# A Two-Helix Minibinder Against Ferredoxin

The target is ferredoxin from Cyanophyceae, in a sequence that may be one domain of the protein.

Target sequence: MTTATVNDCIQDCLECLRECEVCATACLTGEMSAMMAECVRLCHDCADLCDICARLMMRGSSVHQEACLACAKACELCAQECEKHSDHAVHCKTCAEACRQCAASCRAMAQAA

Starting binder sequence: SKEAVKEIQKELKENLKEMLEINKELRKAVESGNPEEALEISREFLRYRNKNRKYHDKLLKYLNS

Co-folded model of the target and the binder:
């Protein structure tokens, strides 16, 4: 298992997981919650794939590259949706930034084979 | 109902405050190089995640109905 690159990707996934869960929760606590359903669904997808991707990388799983590709896609979709709300939802801005960092790390990891 | 939605949102607001504090403590544990503390704090975050997801599912169904 590569050390620095894998560890960086794991950390990006765990940060993204936490920011997506925070964002989904924040999106549902406000008066605008009715318009945030797609953002919440994408945050759930992204957080779930980040969790799986991090676990597979920690374990040295043979399938971590495939998980990283799915995670990168979920992070990009989540970031794109969250950016639509970043002017009026600070947690969406923070989440989008973490998602873009995680997507970049996951794409690099998927290509390192 | 509208009252049920407001009650769930109050719980989510309380949980959000705790999750933000947990994130601060996790960053401190990682920066100090205390991996056993970081692991325990991460487990605490995941307990809030699981609790919140049940509430998220209820609210999303309300919003989509």
């Amino acid at each position: 298992m590569t050390t620095a690159t894998v560890n960086d990707c794991i950390q990006d996934c765990l940060e993204c997981l936490r920011e997506c869960e925070v964002c989904a929760t924040a999106c549902l606590t406000g008066e605008m919650s009715a318009m945030m359903a797609e953002c919440v669904r994408l945050c759930h997808d992204c957080a779930d794939l980040c969790d799986i991707c991090a676990r597979l990388m920690m374990r040295g799983s043979s399938v971590h590259q495939e998980a990283c590709l799915a995670c990168a896609k979920a992070c990009e979709l989540c970031a794109q949706e969250c950016e639509k709300h970043s002017d009026h939802a600070v947690h969406c801005k923070t989440c989008a930034e973490a998602c873009r960092q995680c997507a970049a790390s996951c794409r690099a990891m998927a290509q390192a084979a | 109902s509208k009252e049920a939605v407001k009650e769930i949102q109050k719980e989510l607001k309380e949980n959000l405050k705790e999750m933000l504090e947990i994130n601060k403590e996790l960053r401190k544990a990682v920066e100090s190089g205390n991996p056993e503390e970081a692991l325990e704090i991460s487990r605490e975050f995941l307990r809030y995640r699981n609790k919140n997801r049940k509430y998220h599912d209820k609210l999303l169904k309300y919003l989509n109905s």

Every structure, contact and outcome below comes from a computer model's prediction; none has been measured in the laboratory.

## 1. Binder positions 26 and 27

Is the mutant with leucine 26 to phenylalanine and arginine 27 to leucine predicted to be worse at binding the target than the template, meaning the best design so far and here the starting one?

Yes, it is predicted to be worse, so the template stays as it is. Both residues sit on helix 1. Leu26 packs against target Arg18, and Phe26 still does. Arg27 forms salt bridges with target Glu15 and Glu19, while Leu27 only grazes target Arg18. An uncharged side chain cannot pair with those acids, which probably contributes to the loss.

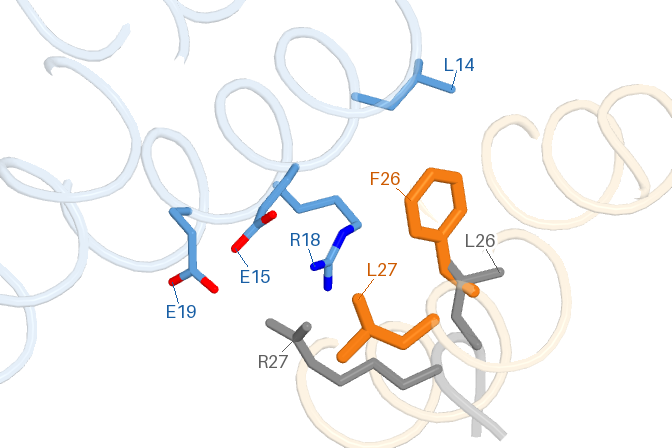
Leucine 26 to phenylalanine and arginine 27 to leucine near target Leu14, Glu15, Arg18 and Glu19, with old side chains gray, new ones orange and target residues blue. Each close-up shows one of several predicted models, with close polar atoms joined by dashes; the text counts only contacts that most of the models share.

## 2. Binder positions 53 and 60

Pick the right word for the predicted binding of the mutant with arginine 53 to aspartate and leucine 60 to alanine: stronger or weaker?

Weaker, and by a wide margin in the prediction; neither mutation is kept. On helix 2 of the template, Arg53 bridges to target Glu21 and Asp48 and packs on target His44. Asp53 has only a marginal contact with His44. Ala60 loses the packing of Leu60 on target Ala37 and Val40, and the whole binder shifts. Putting a negative charge near target acids likely hurts, though the smaller residue 60 may also matter.

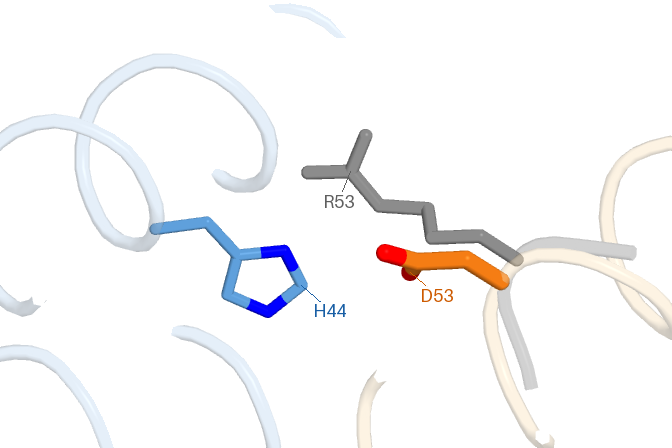
Arginine 53 to aspartate near target His44, with the old binder laid onto the new pose.

## 3. Binder positions 45 and 53

I would like to ask, if you don't mind, whether phenylalanine 45 to leucine with arginine 53 to serine is bad news for the predicted binding of the binder.

Yes, it is bad news: the mutant is predicted to be worse, and the template is unchanged. Phe45, on helix 2, packs on target Arg18, Glu21 and Val22, whereas Leu45 keeps only Glu21. Ser53 makes no lasting contact, so the salt bridges of Arg53 to target Glu21 and Asp48 disappear. The pose shifts as well. Serine's lack of charge is a likely factor, but the smaller residue 45 cannot be ruled out.

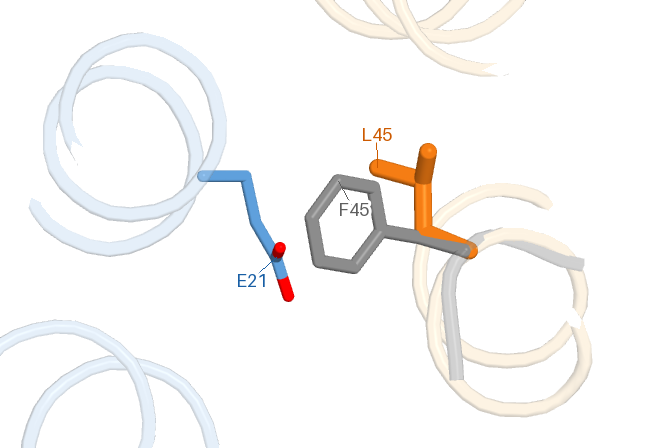
Phenylalanine 45 to leucine near target Glu21, with the old binder laid onto the new pose.

## 4. Binder positions 26 and 63

Is the mutant with leucine 26 to serine and leucine 63 to isoleucine predicted to be worse at binding the target than the template?

No, it is predicted to be about equal, and the template is retained. Ser26, on helix 1, still rests on target Arg18. Near the end of helix 2, Ile63 keeps target Ala34 but gives up Ser33. Binder Gln9 loses a hydrogen bond to target Ser33, while binder Asn23 gains one to target Glu19. These modest exchanges may simply offset one another.

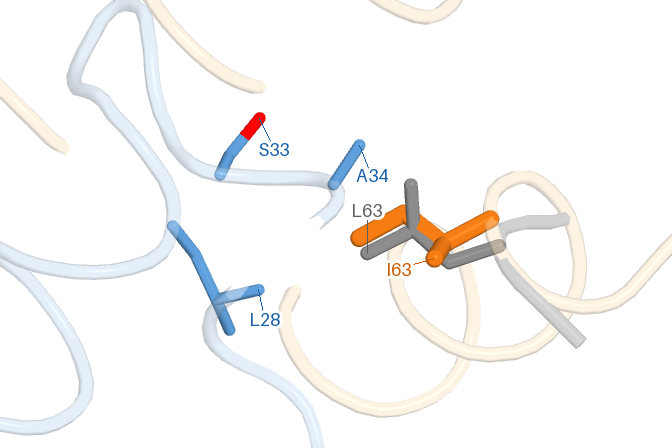
Leucine 63 to isoleucine near target Leu28, Ser33 and Ala34.

## 5. Binder positions 9 and 49

Pick the right word for the predicted binding of the mutant with glutamine 9 to lysine and arginine 49 to alanine: stronger or weaker?

Weaker, according to the prediction, so both mutations are dropped. On helix 1, Gln9 hydrogen-bonds to the backbone of target Leu28 and to target Ser33; Lys9 packs on target Thr29 instead. On helix 2, Arg49 forms salt bridges with target Glu21, Asp48 and Asp51. Ala49 touches Glu21 but has no charge to offer these acids, a probable part of the loss. The share due to residue 9 remains unknown.

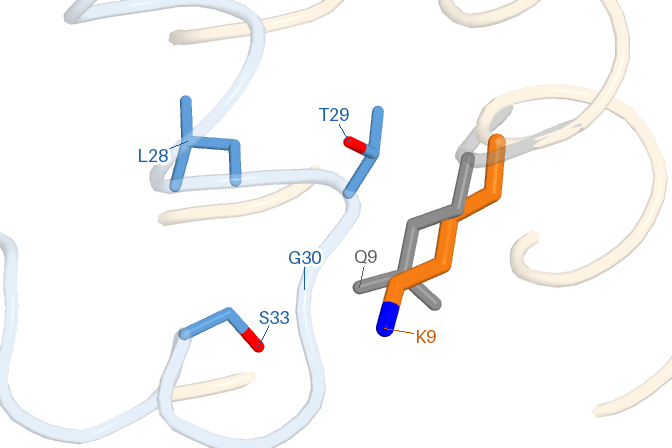
Glutamine 9 to lysine near target Leu28, Thr29, Gly30 and Ser33.

## 6. Binder positions 16 and 53

I would like to ask whether leucine 16 to tryptophan with arginine 53 to histidine is bad news for the predicted binding of the binder.

Yes, very bad news: the mutant is predicted to be far worse, and the template stands. On helix 1, Leu16 packs on target Val22, Thr25 and Ala26; the bulkier Trp16 packs on Arg18 and Val22. His53 hydrogen-bonds to target Glu21 and keeps contact with His44, but loses the salt bridge to Asp48. Histidine is a weaker source of positive charge than arginine, which may matter here, alongside the change at residue 16.

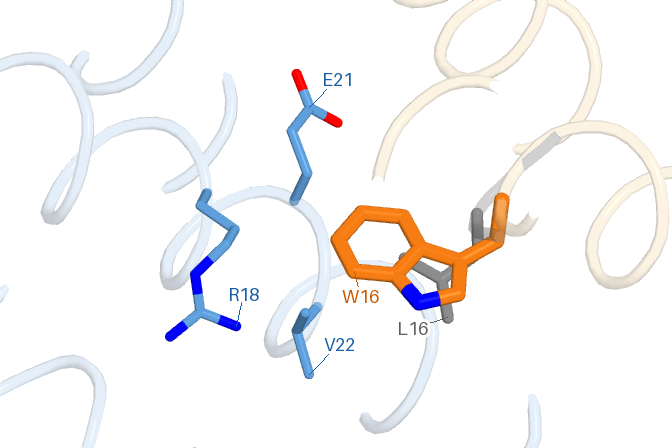
Leucine 16 to tryptophan near target Arg18, Glu21 and Val22, with the old binder laid onto the new pose.

## 7. Binder positions 12 and 49

Is the mutant with leucine 12 to tyrosine and arginine 49 to histidine predicted to be worse at binding the target than the template?

Yes, the prediction makes it worse, and the template does not change. Leu12, on helix 1, packs on target Thr25; Tyr12 turns up against target Glu21, with a hydrogen bond to it. His49 hydrogen-bonds to target Glu21 and Asp51 and packs on Leu17, but the salt bridges of Arg49 are gone. The binder also shifts, and Gln9 loses its hydrogen bonds. New polar contacts apparently do not make up for these losses.

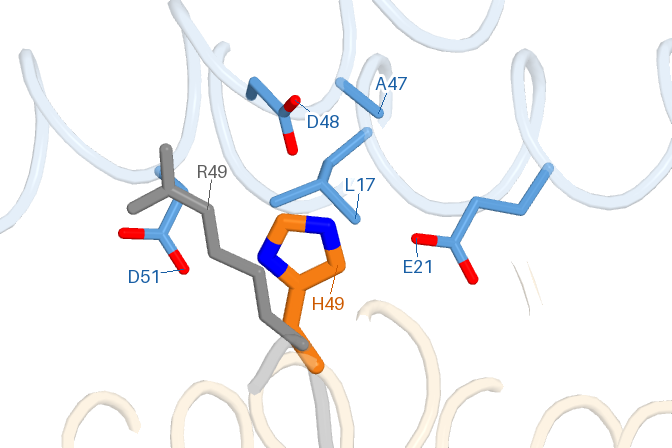
Arginine 49 to histidine near target Leu17, Glu21, Ala47, Asp48 and Asp51, with the old binder laid onto the new pose.

## 8. Binder positions 13 and 56

Pick the right word for the predicted binding of the mutant with lysine 13 to glutamate and histidine 56 to methionine: stronger or weaker?

Weaker, by a large predicted margin, and neither mutation is adopted. In the template, Lys13 on helix 1 packs on target Thr29. His56 on helix 2 packs on target Ala24, Thr25, Leu28 and His44 and hydrogen-bonds to Thr25 and His44. The model cannot place the mutant reliably on the target, so there are no new contacts to interpret. Methionine cannot replace histidine's hydrogen bonds, but the blame cannot be divided.

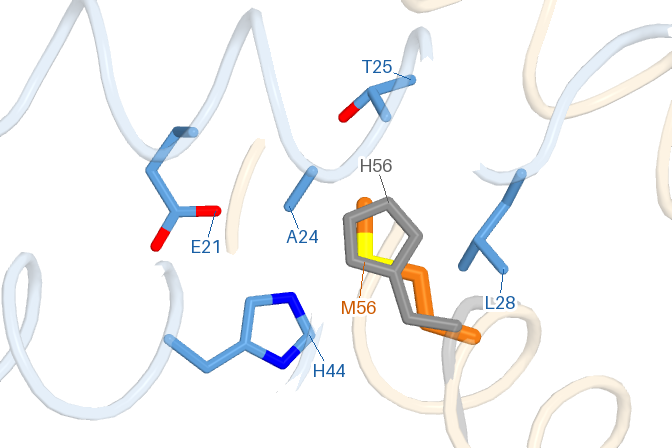
Histidine 56 to methionine near target Glu21, Ala24, Thr25, Leu28 and His44.

## 9. Binder positions 49 and 53

I would like to ask, if I may, whether arginine 49 to asparagine with arginine 53 to lysine is bad news for the predicted binding of the binder.

Yes, and seriously so: the mutant is predicted to be far worse, leaving the template in place. Asn49 still hydrogen-bonds to target Glu21, but the salt bridges of Arg49 to Glu21, Asp48 and Asp51 vanish. Lys53 keeps its charge and its salt bridge to target Asp48, yet loses Glu21 and His44. The weaker charge pairing with the target's acids is a reasonable explanation for the pair, not for either mutation alone.

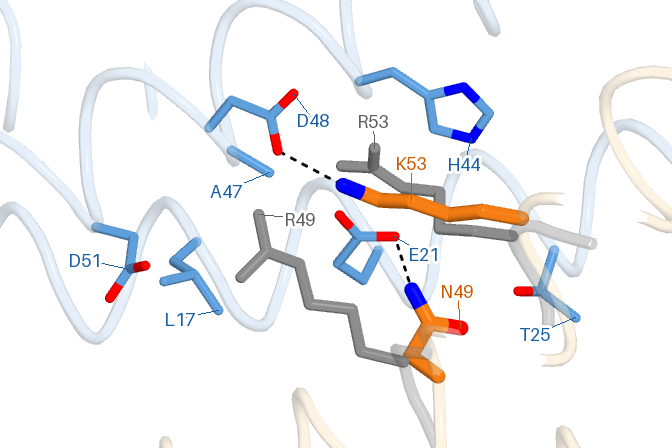
Arginine 49 to asparagine and arginine 53 to lysine near target Leu17, Glu21, Thr25, His44, Ala47, Asp48 and Asp51.

## 10. Binder positions 23 and 43

Is the mutant with asparagine 23 to isoleucine and arginine 43 to alanine predicted to be worse at binding the target than the template?

No, it is predicted to be better, and both mutations carry forward in a new template. Asn23, on helix 1, hydrogen-bonds to target Arg18 and packs on it. Ile23 gives up that bond but packs on target Leu17 as well as Arg18. Residue 43, on helix 2, has no steady contact before or after. The pose shifts, and binder Leu26 gains target Leu14. Greasy contact with Leu17 may help, though the role of residue 43 is unresolved.

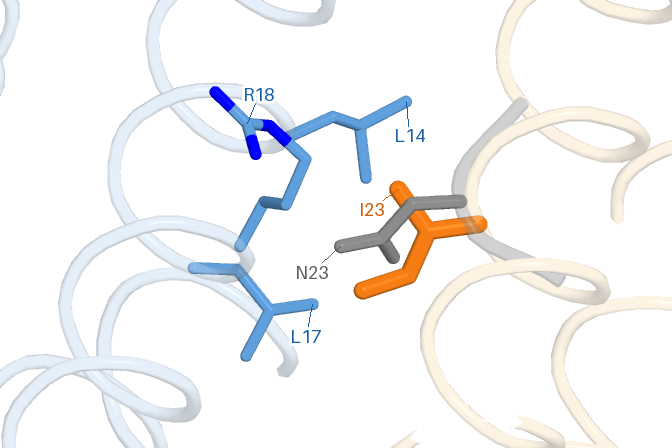
Asparagine 23 to isoleucine near target Leu14, Leu17 and Arg18, with the old binder laid onto the new pose.

## 11. Binder positions 23 and 27

Pick the right word for the predicted binding of the mutant with isoleucine 23 to tryptophan and arginine 27 to methionine: stronger or weaker?

Stronger, in the prediction, so the template now carries Trp23, Met27 and Ala43. Trp23 packs on target Leu14, Glu15 and Arg18, and its side chain hydrogen-bonds to the backbone of Leu14. In the shifted pose, Arg27 had a salt bridge to target Glu15 and hydrogen bonds to Gln11; Met27 trades these for packing on Gln11, Leu14 and Glu15. Binder Arg49 also regains its salt bridge to target Glu21. The broad aromatic surface of Trp23 plausibly helps, but the two mutations are not separated.

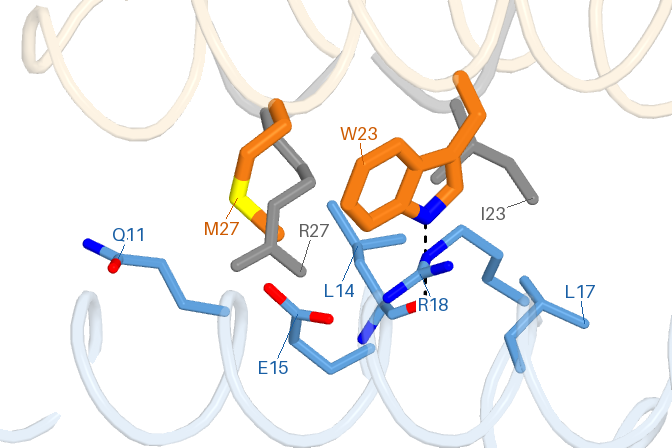
Isoleucine 23 to tryptophan and arginine 27 to methionine near target Gln11, Leu14, Glu15, Leu17 and Arg18.

## 12. Binder positions 13 and 31

I would like to ask whether lysine 13 to leucine with glutamate 31 to lysine is bad news for the predicted binding of the binder.

Neither good nor bad: the mutant is predicted to be about equal, and the template is kept. Both residues are on helix 1. Leu13 packs on target Thr29 just as Lys13 does. Glu31 has only slight contact with target Asn7 and Gln11, while Lys31 packs on Gln11. With so little altered, a similar result is unsurprising.

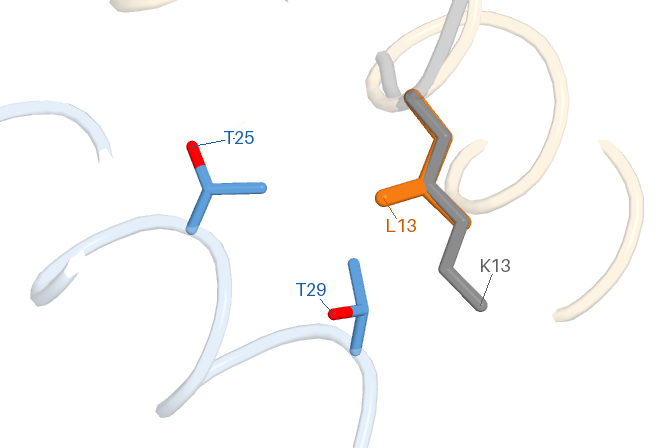
Lysine 13 to leucine near target Thr25 and Thr29.

## 13. Binder positions 23 and 38

Is the mutant with tryptophan 23 to asparagine and alanine 38 to histidine predicted to be worse at binding the target than the template?

Yes, it is predicted to be far worse, so Trp23 and Ala38 remain. Asn23 keeps a side-chain hydrogen bond to the backbone of target Leu14 but loses the packing on Leu14, Glu15 and Arg18. On helix 2, His38 still packs on target Met58, as Ala38 does. Asparagine's small polar side chain probably cannot replace the tryptophan's contact surface, although histidine 38 may contribute too.

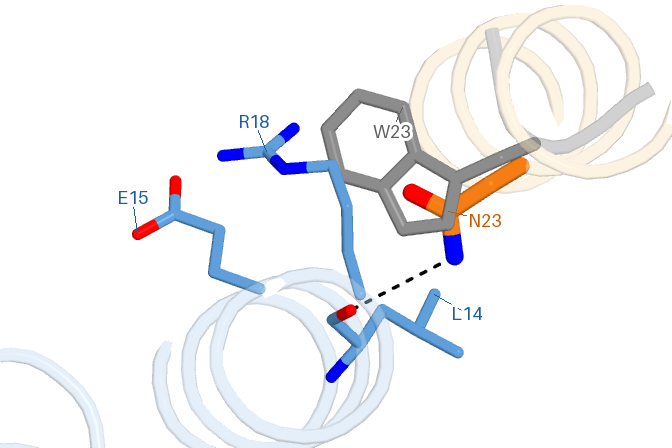
Tryptophan 23 to asparagine near target Leu14, Glu15 and Arg18.

## 14. Binder positions 35 and 46

Pick the right word for the predicted binding of the mutant with proline 35 to tyrosine and leucine 46 to lysine: stronger or weaker?

Neither; the prediction puts it about level, and the template is not replaced. Pro35, at the start of helix 2, hardly meets target Met58. Tyr35 hydrogen-bonds to target Asn7 and packs on Ile10 and Met58. Further along, Leu46 packs on target Arg55, whereas Lys46 pairs with Asp51 but lies near the like charge of Arg55. That repulsion may offset some of the gains.

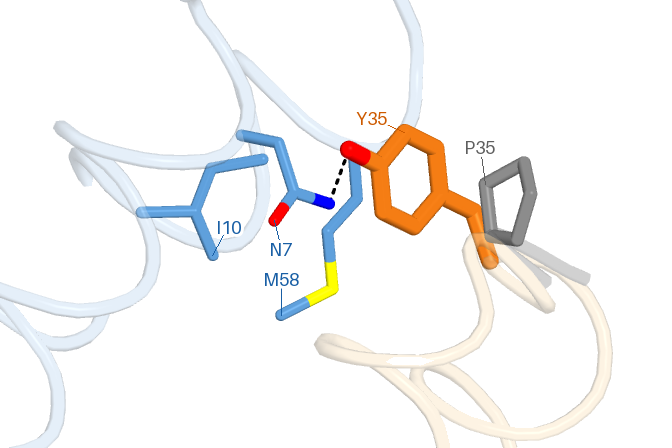
Proline 35 to tyrosine near target Asn7, Ile10 and Met58.

## 15. Binder positions 30 and 56

I would like to ask, if you don't mind, whether valine 30 to serine with histidine 56 to isoleucine is bad news for the predicted binding of the binder.

Yes, it is: the mutant is predicted to be worse, and neither mutation is carried on. Val30, on helix 1, packs on target Ile10 and hydrogen-bonds through its backbone to Asn7; Ser30 makes only faint contacts. Ile56 still packs on target Leu28 and His44 but loses Ala24 and the hydrogen bonds of His56 to Thr25 and His44. Isoleucine's side chain cannot hydrogen-bond, a possible cause, but serine 30 may share it.

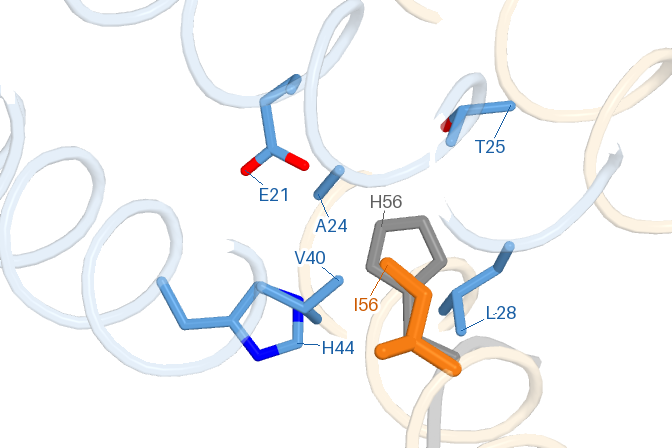
Histidine 56 to isoleucine near target Glu21, Ala24, Thr25, Leu28, Val40 and His44.

## 16. Binder positions 30 and 35

Is the mutant with valine 30 to threonine and proline 35 to methionine predicted to be worse at binding the target than the template?

No, it is predicted to be equivalent, and the template holds. Thr30 loses the backbone hydrogen bond to target Asn7 but packs on Ile10 and Leu14. Met35 packs on target Ile10 and Met58, where Pro35 has little contact. The added packing may balance the lost hydrogen bond.

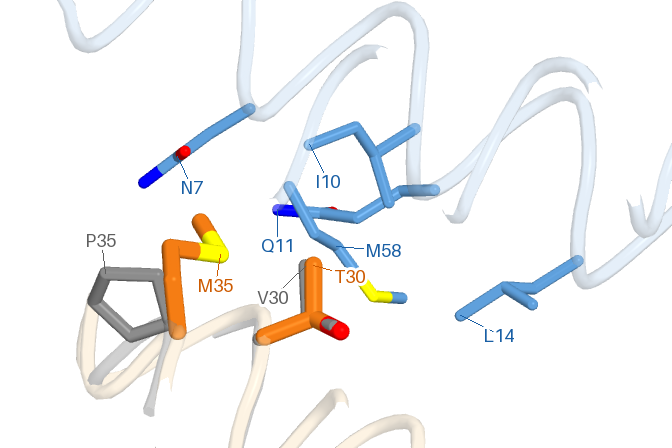
Valine 30 to threonine and proline 35 to methionine near target Asn7, Ile10, Gln11, Leu14 and Met58.

## 17. Binder positions 46 and 59

Pick the right word for the predicted binding of the mutant with leucine 46 to phenylalanine and leucine 59 to alanine: stronger or weaker?

Neither; it is predicted to bind about as well, and the template is unaltered. Both residues are on helix 2. Phe46 packs on target Arg55 as Leu46 does, and Ala59 still touches target Leu28 despite its smaller size. The preserved contacts fit the unchanged result.

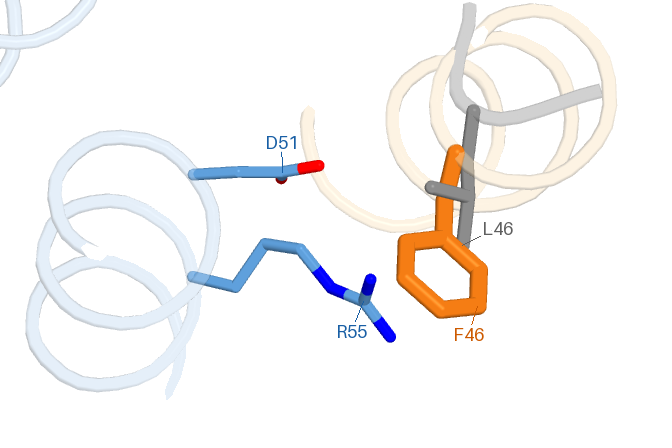
Leucine 46 to phenylalanine near target Asp51 and Arg55.

## 18. Binder positions 20 and 53

I would like to ask whether leucine 20 to aspartate with arginine 53 to methionine is bad news for the predicted binding of the binder.

Yes, decidedly: the mutant is predicted to be far worse, and both mutations are left behind. Leu20, on helix 1, packs on target Arg18 and Val22. Asp20 forms a salt bridge with Arg18 but loses the greasy Val22. Met53 has only a faint contact with target Asp48, in place of Arg53's salt bridges to Glu21 and Asp48. Methionine's missing charge is a likely factor, with aspartate 20 a possible second.

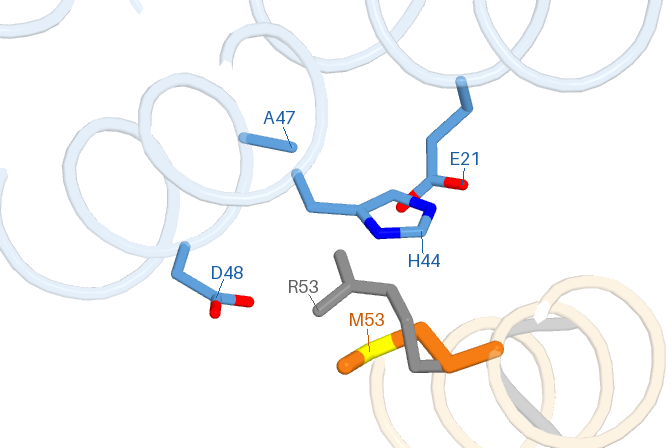
Arginine 53 to methionine near target Glu21, His44, Ala47 and Asp48.

## 19. Binder positions 16 and 31

Is the mutant with leucine 16 to arginine and glutamate 31 to glutamine predicted to be worse at binding the target than the template?

No, it is predicted to be about the same, so the template remains. Arg16 packs on target Val22 rather than Thr25. Gln31 gains a hydrogen bond to target Gln11, but binder Gln9 loses its bond to the backbone of Leu28. Gains and losses are mixed, and the contacts do not show which matter most.

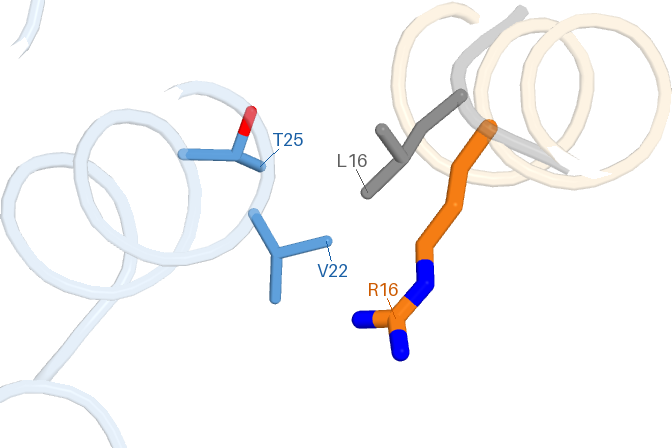
Leucine 16 to arginine near target Val22 and Thr25.

## What does this target want from a binder?

The overall best is the mutant with Trp23, Met27 and Ala43, predicted to bind far better than the starting design.

Final binder sequence: SKEAVKEIQKELKENLKEMLEIWKELMKAVESGNPEEALEISAEFLRYRNKNRKYHDKLLKYLNS

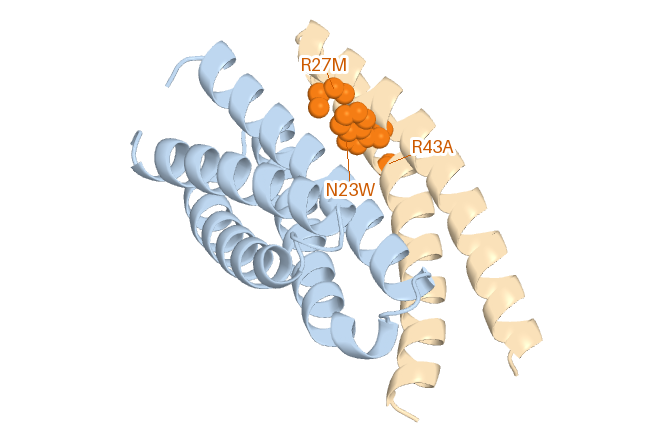
The whole final complex, with the target pale blue, the binder pale orange and the side chains that differ from the start as orange spheres.

The predictions favor positive charge on helix 2 facing target Glu21, Asp48 and Asp51. Arg49 and Arg53 fill that role. Every replacement tried at either position belongs to a mutant predicted to be worse, even lysine at 53, though always beside another mutation. An acidic residue at 53 looks especially unsuitable.

On helix 1, position 23 favors a large, greasy side chain against target Leu14 and Arg18. Isoleucine and then tryptophan appear in the improved mutants, while a return to asparagine accompanies a large predicted loss. Position 27 is less settled: leucine comes with a worse result in the first pose, methionine with a better one in the later pose.

His56 is best kept for its packing and hydrogen bonds, since methionine and isoleucine both appear in weaker predicted mutants, again with partners. Leu20 is also a sensible one to keep, because aspartate gains a salt bridge there without rescuing its mutant.

Other positions look more forgiving. Position 13 accepts leucine, 16 arginine, 30 threonine, 31 lysine or glutamine, 35 tyrosine or methionine, 46 lysine or phenylalanine, and 59 alanine, all in mutants predicted to be about equal to their template. What to avoid, then, is giving up the arginines' charge or the packing at position 23 for a new hydrogen bond alone.